Designing a minibinder against a Cellvibrionales ferredoxin

Target ferredoxin: MKIHVYDRDGEKHTVEGAVGDLLMTPLRAADLVDGTCGGSCSCATCHVYMDEKTFAQLPEQNEEESEVIEFMEKVEATSRLACQVKLTEALDGMTVTVAQEEGF

Starting 66-residue binder: GLYYKYKYAAQFKNEDERNIYMVAFDRLSRKRPGLSPREIAEKAVRVARIGGRDPAFLRRFRAAQQ

The two are predicted to dock like this:
Amino acid sequence: MKIHVYDRDGEKHTVEGAVGDLLMTPLRAADLVDGTCGGSCSCATCHVYMDEKTFAQLPEQNEEESEVIEFMEKVEATSRLACQVKLTEALDGMTVTVAQEEGF
Amino acid sequence: GLYYKYKYAAQFKNEDERNIYMVAFDRLSRKRPGLSPREIAEKAVRVARIGGRDPAFLRRFRAAQQ
Repeated sequence: MKIHVYDRDGEKHTVEGAVGDLLMTPLRAADLVDGTCGGSCSCATCHVYMDEKTFAQLPEQNEEESEVIEFMEKVEATSRLACQVKLTEALDGMTVTVAQEEGF
Repeated sequence: GLYYKYKYAAQFKNEDERNIYMVAFDRLSRKRPGLSPREIAEKAVRVARIGGRDPAFLRRFRAAQQ
């Protein structure tokens, strides 16, 4: 499946993802996010903005994702953590934007 | 509020986790002014535990605290 990605410099990429994988997997493989966290939902480095259509289709955030997003400063209405987004056939052709790194 | 901020901070023996908690408390206080200080402290504890177990989060947090 195809995923359109705007990186932190505003450049557009198209990457291939496999249905059933996490969104973080193809993004990390393309070096668009720093995916060094071991599957924890706390890594702000995989913060992305979803397109509105895709965001409306996603399952609700679990408690840990919600707590992390609520803490972060650079949140938008369609914010998700890429390690928490499972790729499905319905999401083919989605567009995501990689958020800037969280400041402390 | 400062009572709950420091009461809940006392549970963290790990300095990194305690510092994440303190930052999270202050941010959540600004972002969620309608929550009680107890609710904010409880949320900040969860953020600190989540971040404290993530090496990538810790690396970035420590770099910012210098």

The site is largely acidic. A helical stretch of the target presents E64, E67 and E70 alongside hydrophobic V68 and F71, while loops contribute D34 to T45, E73 and E101 to F104. The binder meets it mainly with helices 2, 3 and 4.

Nothing here is measured in a lab: all structures and outcomes are computed. Each trial modifies the incumbent, the best design so far. Residues are the binder's unless identified as the target's.

Trial 1. Is weaker binding expected with K43→E, A56→T and R59→V? Result: Yes, much weaker binding is predicted. K43 forms salt bridges with target E67 and E70, R59 forms one with target D34, and A56 only grazes the target. The variant cannot be placed reliably. Reversing one positive charge and removing another plausibly hurts on this acidic surface, though no substitution is tested alone.

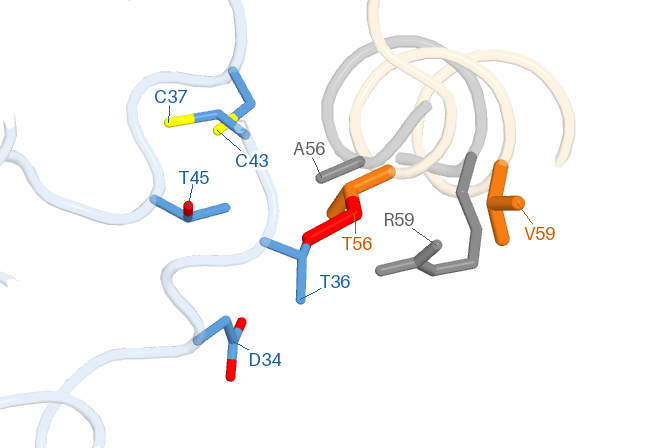
A56→T and R59→V near target D34, T36, C37, C43 and T45, with old side chains gray, new ones orange and target residues blue. The close-ups each come from a single predicted structure, whose polar contacts are dashed; a bond that most other predictions lack is treated as absent in the text.

Trial 2. What is the call on G51→L: keep, cut or indifferent? Result: Keep; predicted binding improves. In helix 3, G51 only brushes target S42, whereas leucine packs against target V68 and F71. Covering this hydrophobic patch probably outweighs F57's lost contact with target F71. L51 joins the incumbent.

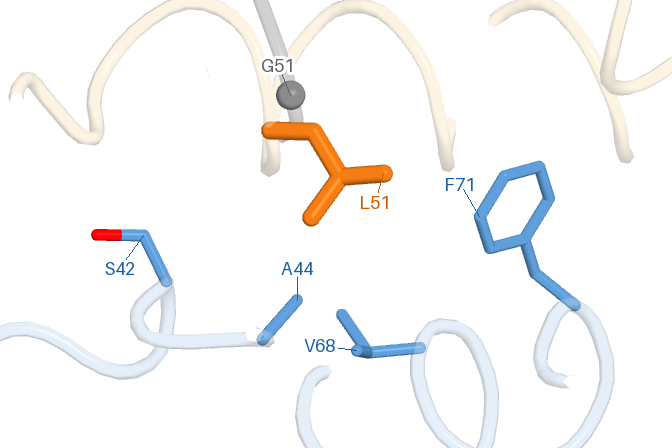
G51→L with target S42, A44, V68 and F71.

Trial 3. Is R53→K predicted to make a stronger or weaker binder? Result: Neither; comparable binding is expected. R53, in helix 3, pairs with target E64, while lysine finds no lasting contact. That salt bridge appears dispensable. The incumbent stands.

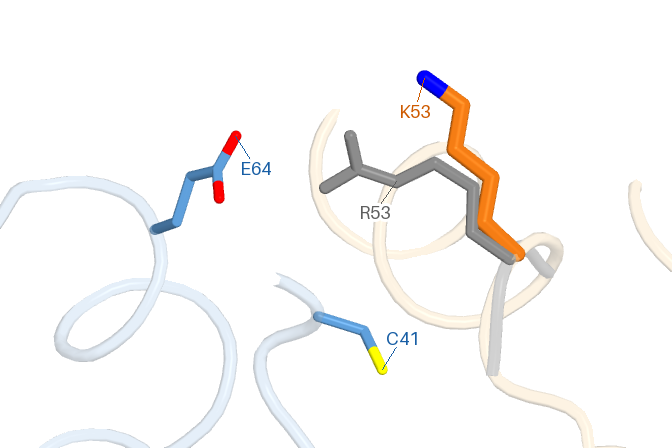
R53→K with target C41 and E64.

Trial 4. Do A24→R, L28→F and K31→H improve complementarity? Result: No, predicted binding worsens sharply. In helix 2, A24 rests on target F71, L28 rests on target E70, and K31 hydrogen-bonds to the backbone of target E70 and M72. The variant has no dependable binding arrangement. Crowding or lost hydrogen bonds could be responsible.

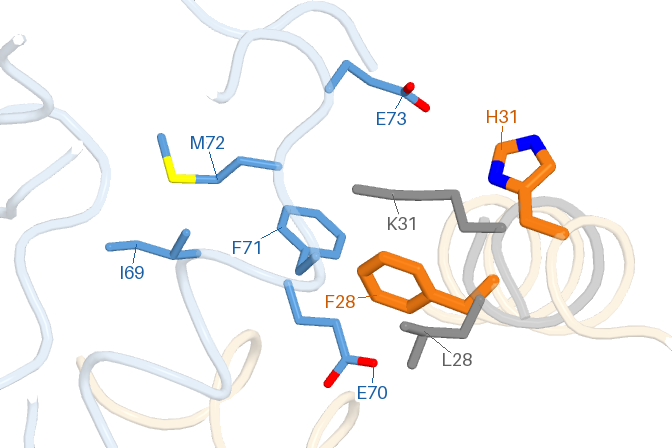
K31→H and L28→F, overlaid on the earlier design's pose, with target I69, E70, F71, M72 and E73.

Trial 5. Is the R60→S variant modelled as a stronger binder than the incumbent? Result: No, it is predicted to be equivalent. From helix 4, R60 packs on target T45, pairs with target E101 and hydrogen-bonds to target E102's backbone. Serine hardly reaches the target. The contacts do not explain why this costs so little. R60 stays.

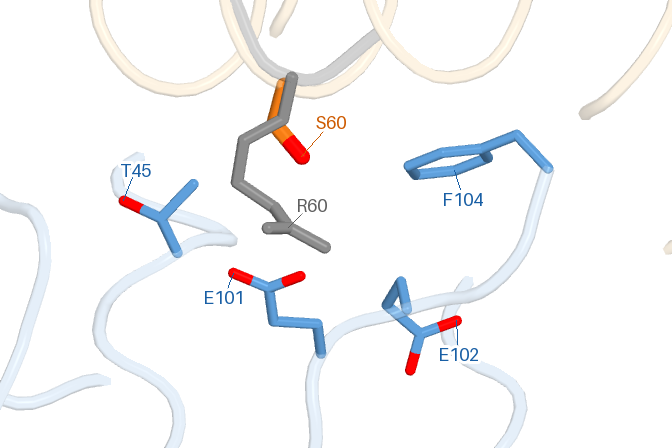
R60→S with target T45, E101, E102 and F104.

Trial 6. Is F57→R with F61→Y a gain, a loss or neutral? Result: A predicted loss. F57, in helix 4, packs against target A44 and F104, but arginine touches target T45 instead. Y61 preserves F61's contact with target F104, while A64 loses its own. Poorer hydrophobic cover of target F104 is a likely cause, though the two changes are not separated.

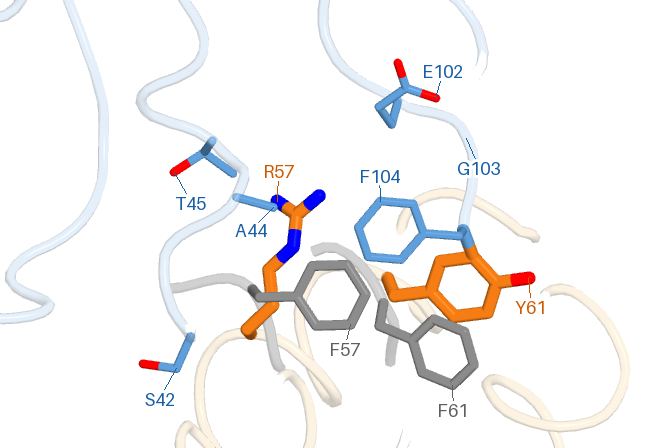
F57→R and F61→Y with target S42, A44, T45, E102, G103 and F104.

Trial 7. Is weaker binding expected with R27→Q, I50→V and L51→I? Result: Yes, far weaker binding is predicted. R27, in helix 2, pairs with target E73 and E102 and hydrogen-bonds to the backbone of target F71 and G103. I50 and L51 both cover target V68. No trustworthy pose emerges; the lost charge and the reshaped hydrophobic side chains are both suspects.

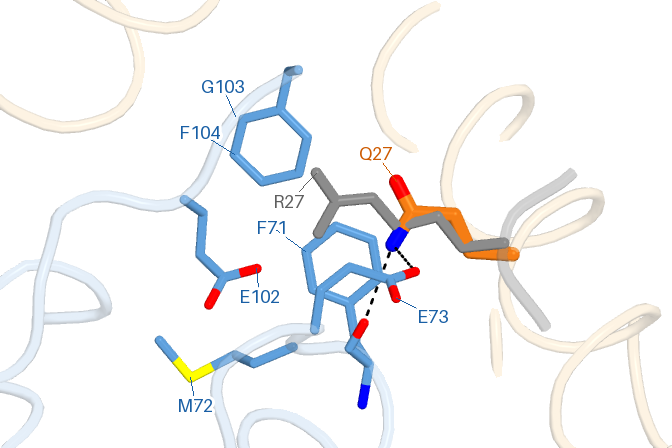
R27→Q with target F71, M72, E73, E102, G103 and F104.

Trial 8. Are A56→N and A64→F a keep, a cut or indifferent? Result: Indifferent; predicted binding is flat. In helix 4, N56 trades alanine's contact with target G35 for hydrogen bonds to target T45 and the backbone of target D34. F64 extends alanine's packing on target F104 to target G103. The added contacts bring no evident benefit, and neither substitution is retained.

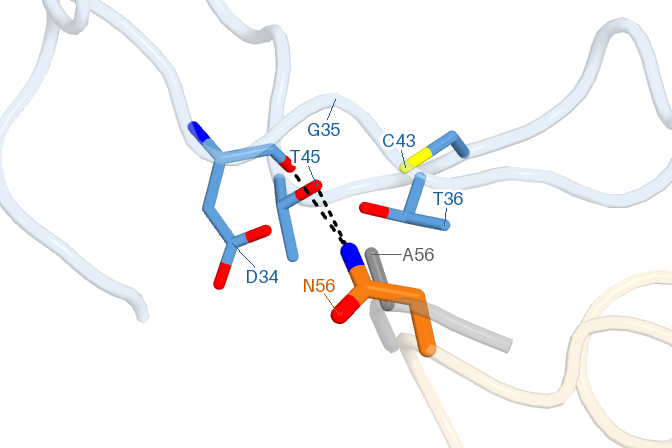
A56→N with target D34, G35, T36, C43 and T45.

Trial 9. Is E39→A predicted to give a stronger or weaker binder? Result: Neither; comparable binding is expected. This helix 3 position has no persistent target contact with either side chain, which probably explains why removing its negative charge changes little. E39 stays.

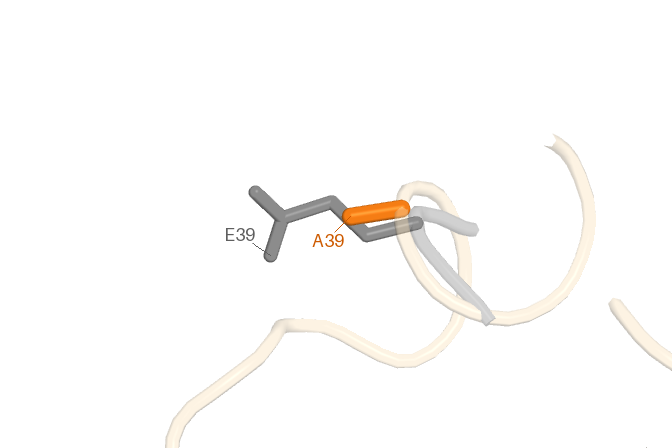
E39→A, with no target residue near enough to draw.

Trial 10. Does R53→Y improve complementarity? Result: No, predicted binding is essentially unchanged. Tyrosine gives up the salt bridge to target E64 without settling on another partner. As with lysine, the bridge seems optional. The incumbent stands.

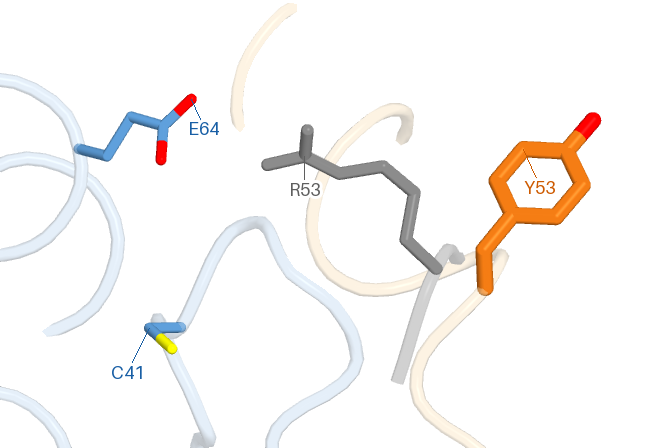
R53→Y with target C41 and E64.

Trial 11. Is the variant with V23→L and R60→K modelled as a stronger binder than the incumbent? Result: Yes, it is predicted to be stronger. L23, in helix 2, packs on target F71 as valine does. K60 gives up arginine's hydrogen bond to target E102's backbone but pairs with both target D34 and E101. A fuller hydrophobic fit or the extra charge pairing may help; neither is isolated. Both substitutions join the incumbent.

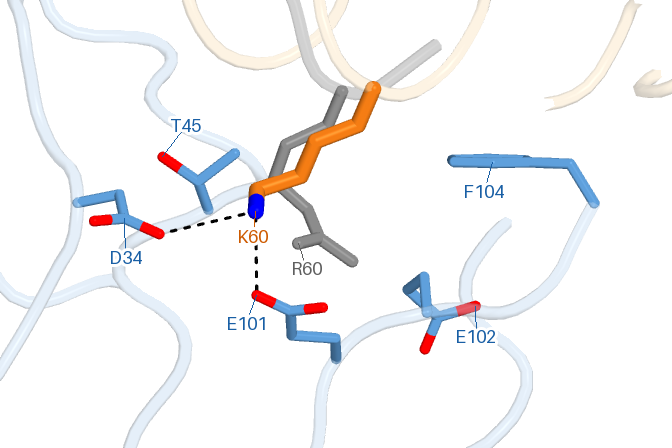
R60→K with target D34, T45, E101, E102 and F104.

Trial 12. Is R27→E with K31→H a gain, a loss or neutral? Result: A large predicted loss. Glutamate puts a negative charge where R27 pairs with target E73 and E102, and histidine is shorter than the lysine that reaches the backbone of target E70 and M72. The variant cannot be positioned with confidence. Repulsion and lost hydrogen bonds may both contribute.

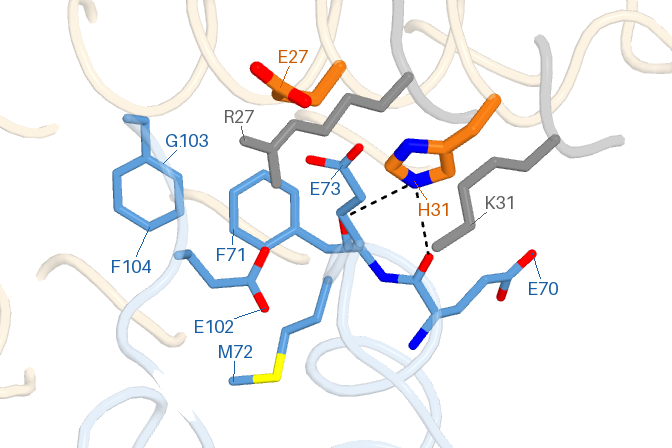
R27→E and K31→H with target E70, F71, M72, E73, E102, G103 and F104.

Trial 13. Is weaker binding expected with L23→Y and R27→K? Result: Yes, a steep drop is predicted. K27 still pairs with target E102 but loses arginine's salt bridge to target E73 and both backbone hydrogen bonds. Y23 keeps target F71 and adds contacts with target G103 and F104. Arginine's branched hydrogen-bonding tip may matter beyond its charge, although tyrosine's bulk could also be to blame.

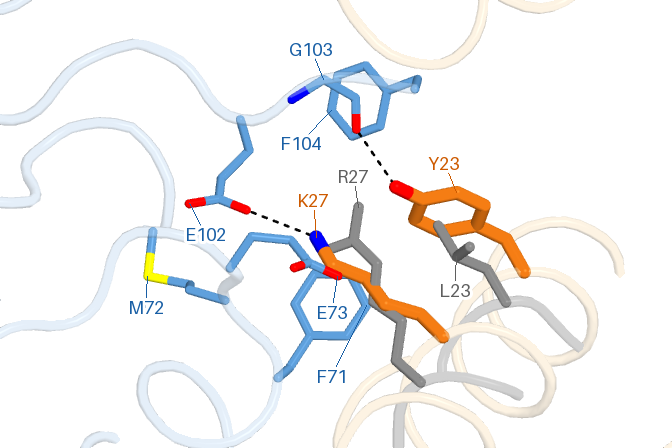
R27→K and L23→Y with target F71, M72, E73, E102, G103 and F104.

Trial 14. What is the call on L28→I with K60→L: keep, cut or indifferent? Result: Cut; predicted binding worsens. I28 loses leucine's packing against target E70, as does nearby R32. L60 exchanges salt bridges to target D34 and E101 for contact with target F104. Since serine is tolerated at 60 in an earlier design, the loosening around target E70 may be the larger cost, but this is unproven.

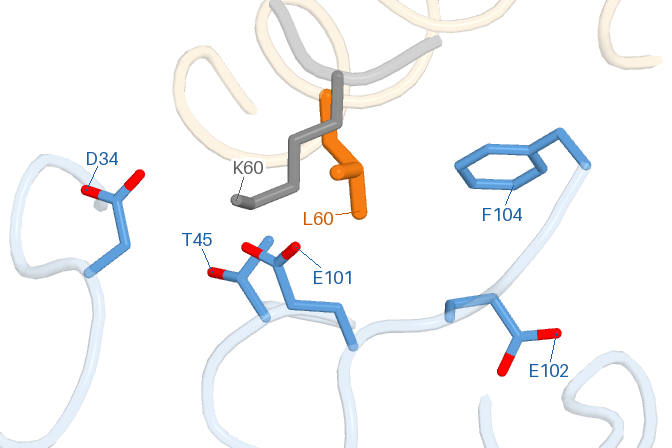
K60→L with target D34, T45, E101, E102 and F104.

Trial 15. Are R32→E, V47→L and I50→V expected to make a stronger or weaker binder? Result: The variant is predicted to be much weaker. R32, in the loop after helix 2, pairs with target E70; glutamate sets like charges together there. In helix 3, L47 gains contact with target V68 while V50 loses it. Repulsion is a plausible cause, but this trial cannot apportion the loss.

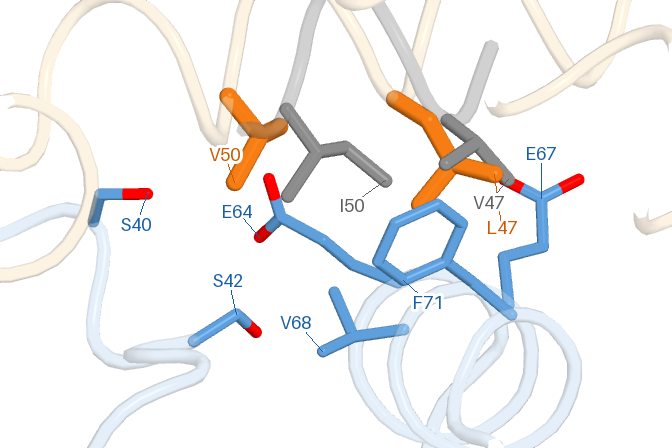
I50→V and V47→L with target S40, S42, E64, E67, V68 and F71.

Trial 16. Does R32→E alone improve complementarity? Result: No, predicted binding worsens. The salt bridge to target E70 again becomes a meeting of negative charges, the likely reason for the decline. The drop is smaller than in trial 15, suggesting that one or both helix 3 substitutions add to the damage there. R32 stays.

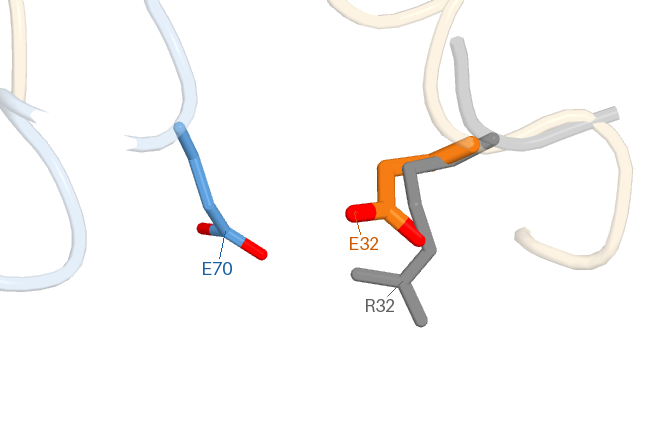
R32→E with target E70.

Trial 17. Is the variant with V47→L, G52→P and R53→K modelled as a stronger binder than the incumbent? Result: Yes, stronger binding is predicted. L47 keeps valine's contacts with target E67 and F71 and adds target V68, which I50 releases. P52, like glycine, makes no lasting contact. K53 leaves target E64 for target C41, and D54 gains a hydrogen bond to target T45's backbone. Better hydrophobic packing or a backbone adjustment around proline could explain the gain, but no substitution can take sole credit. All three are kept.

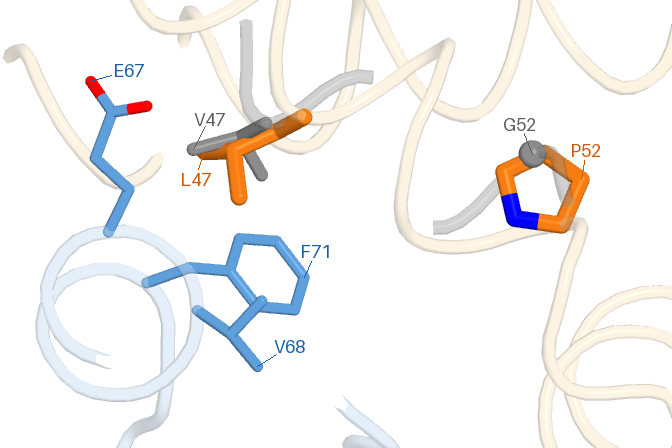
V47→L and G52→P with target E67, V68 and F71.

The trial 17 design is the best overall, with a confidently modelled interface and far better predicted binding than the start. It carries V23→L, V47→L, G51→L, G52→P, R53→K and R60→K.

Final sequence: GLYYKYKYAAQFKNEDERNIYMLAFDRLSRKRPGLSPREIAEKAVRLARILPKDPAFLRKFRAAQQ

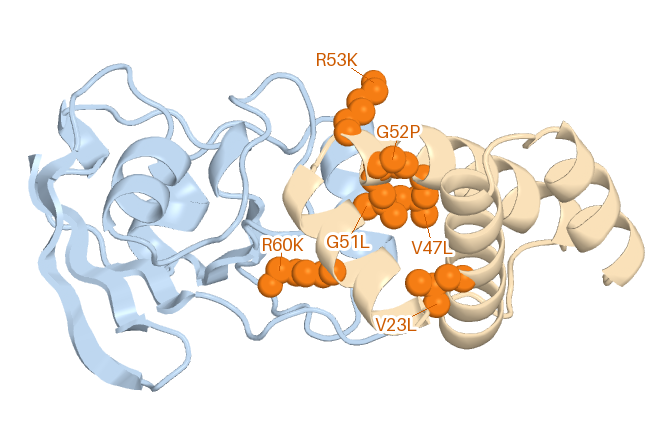
The final complex, with the target pale blue, the binder pale orange and side chains that differ from the start as orange spheres.

For this target, the predictions favor a hydrophobic center bordered by positive charge. L47 and L51 cover target V68 and F71, with L51 the only gain shown by a lone substitution. L23, A24 and F57 also meet target F71, while L23, F57, F61 and A64 cover target F104.

Around that center, the predictions favor R27 for target E73, E102 and nearby backbone, K31 for the backbone of target E70 and M72, R32 for target E70, and K43 for target E67 and E70. Of these, only position 32 is tested alone. Positions 39, 53 and 60 appear more forgiving. The changes to avoid are acidic side chains facing the target's glutamates and, on the evidence of combined substitutions, replacing R27 or K31, putting a charge at 57, or crowding helix 2 with bulky residues.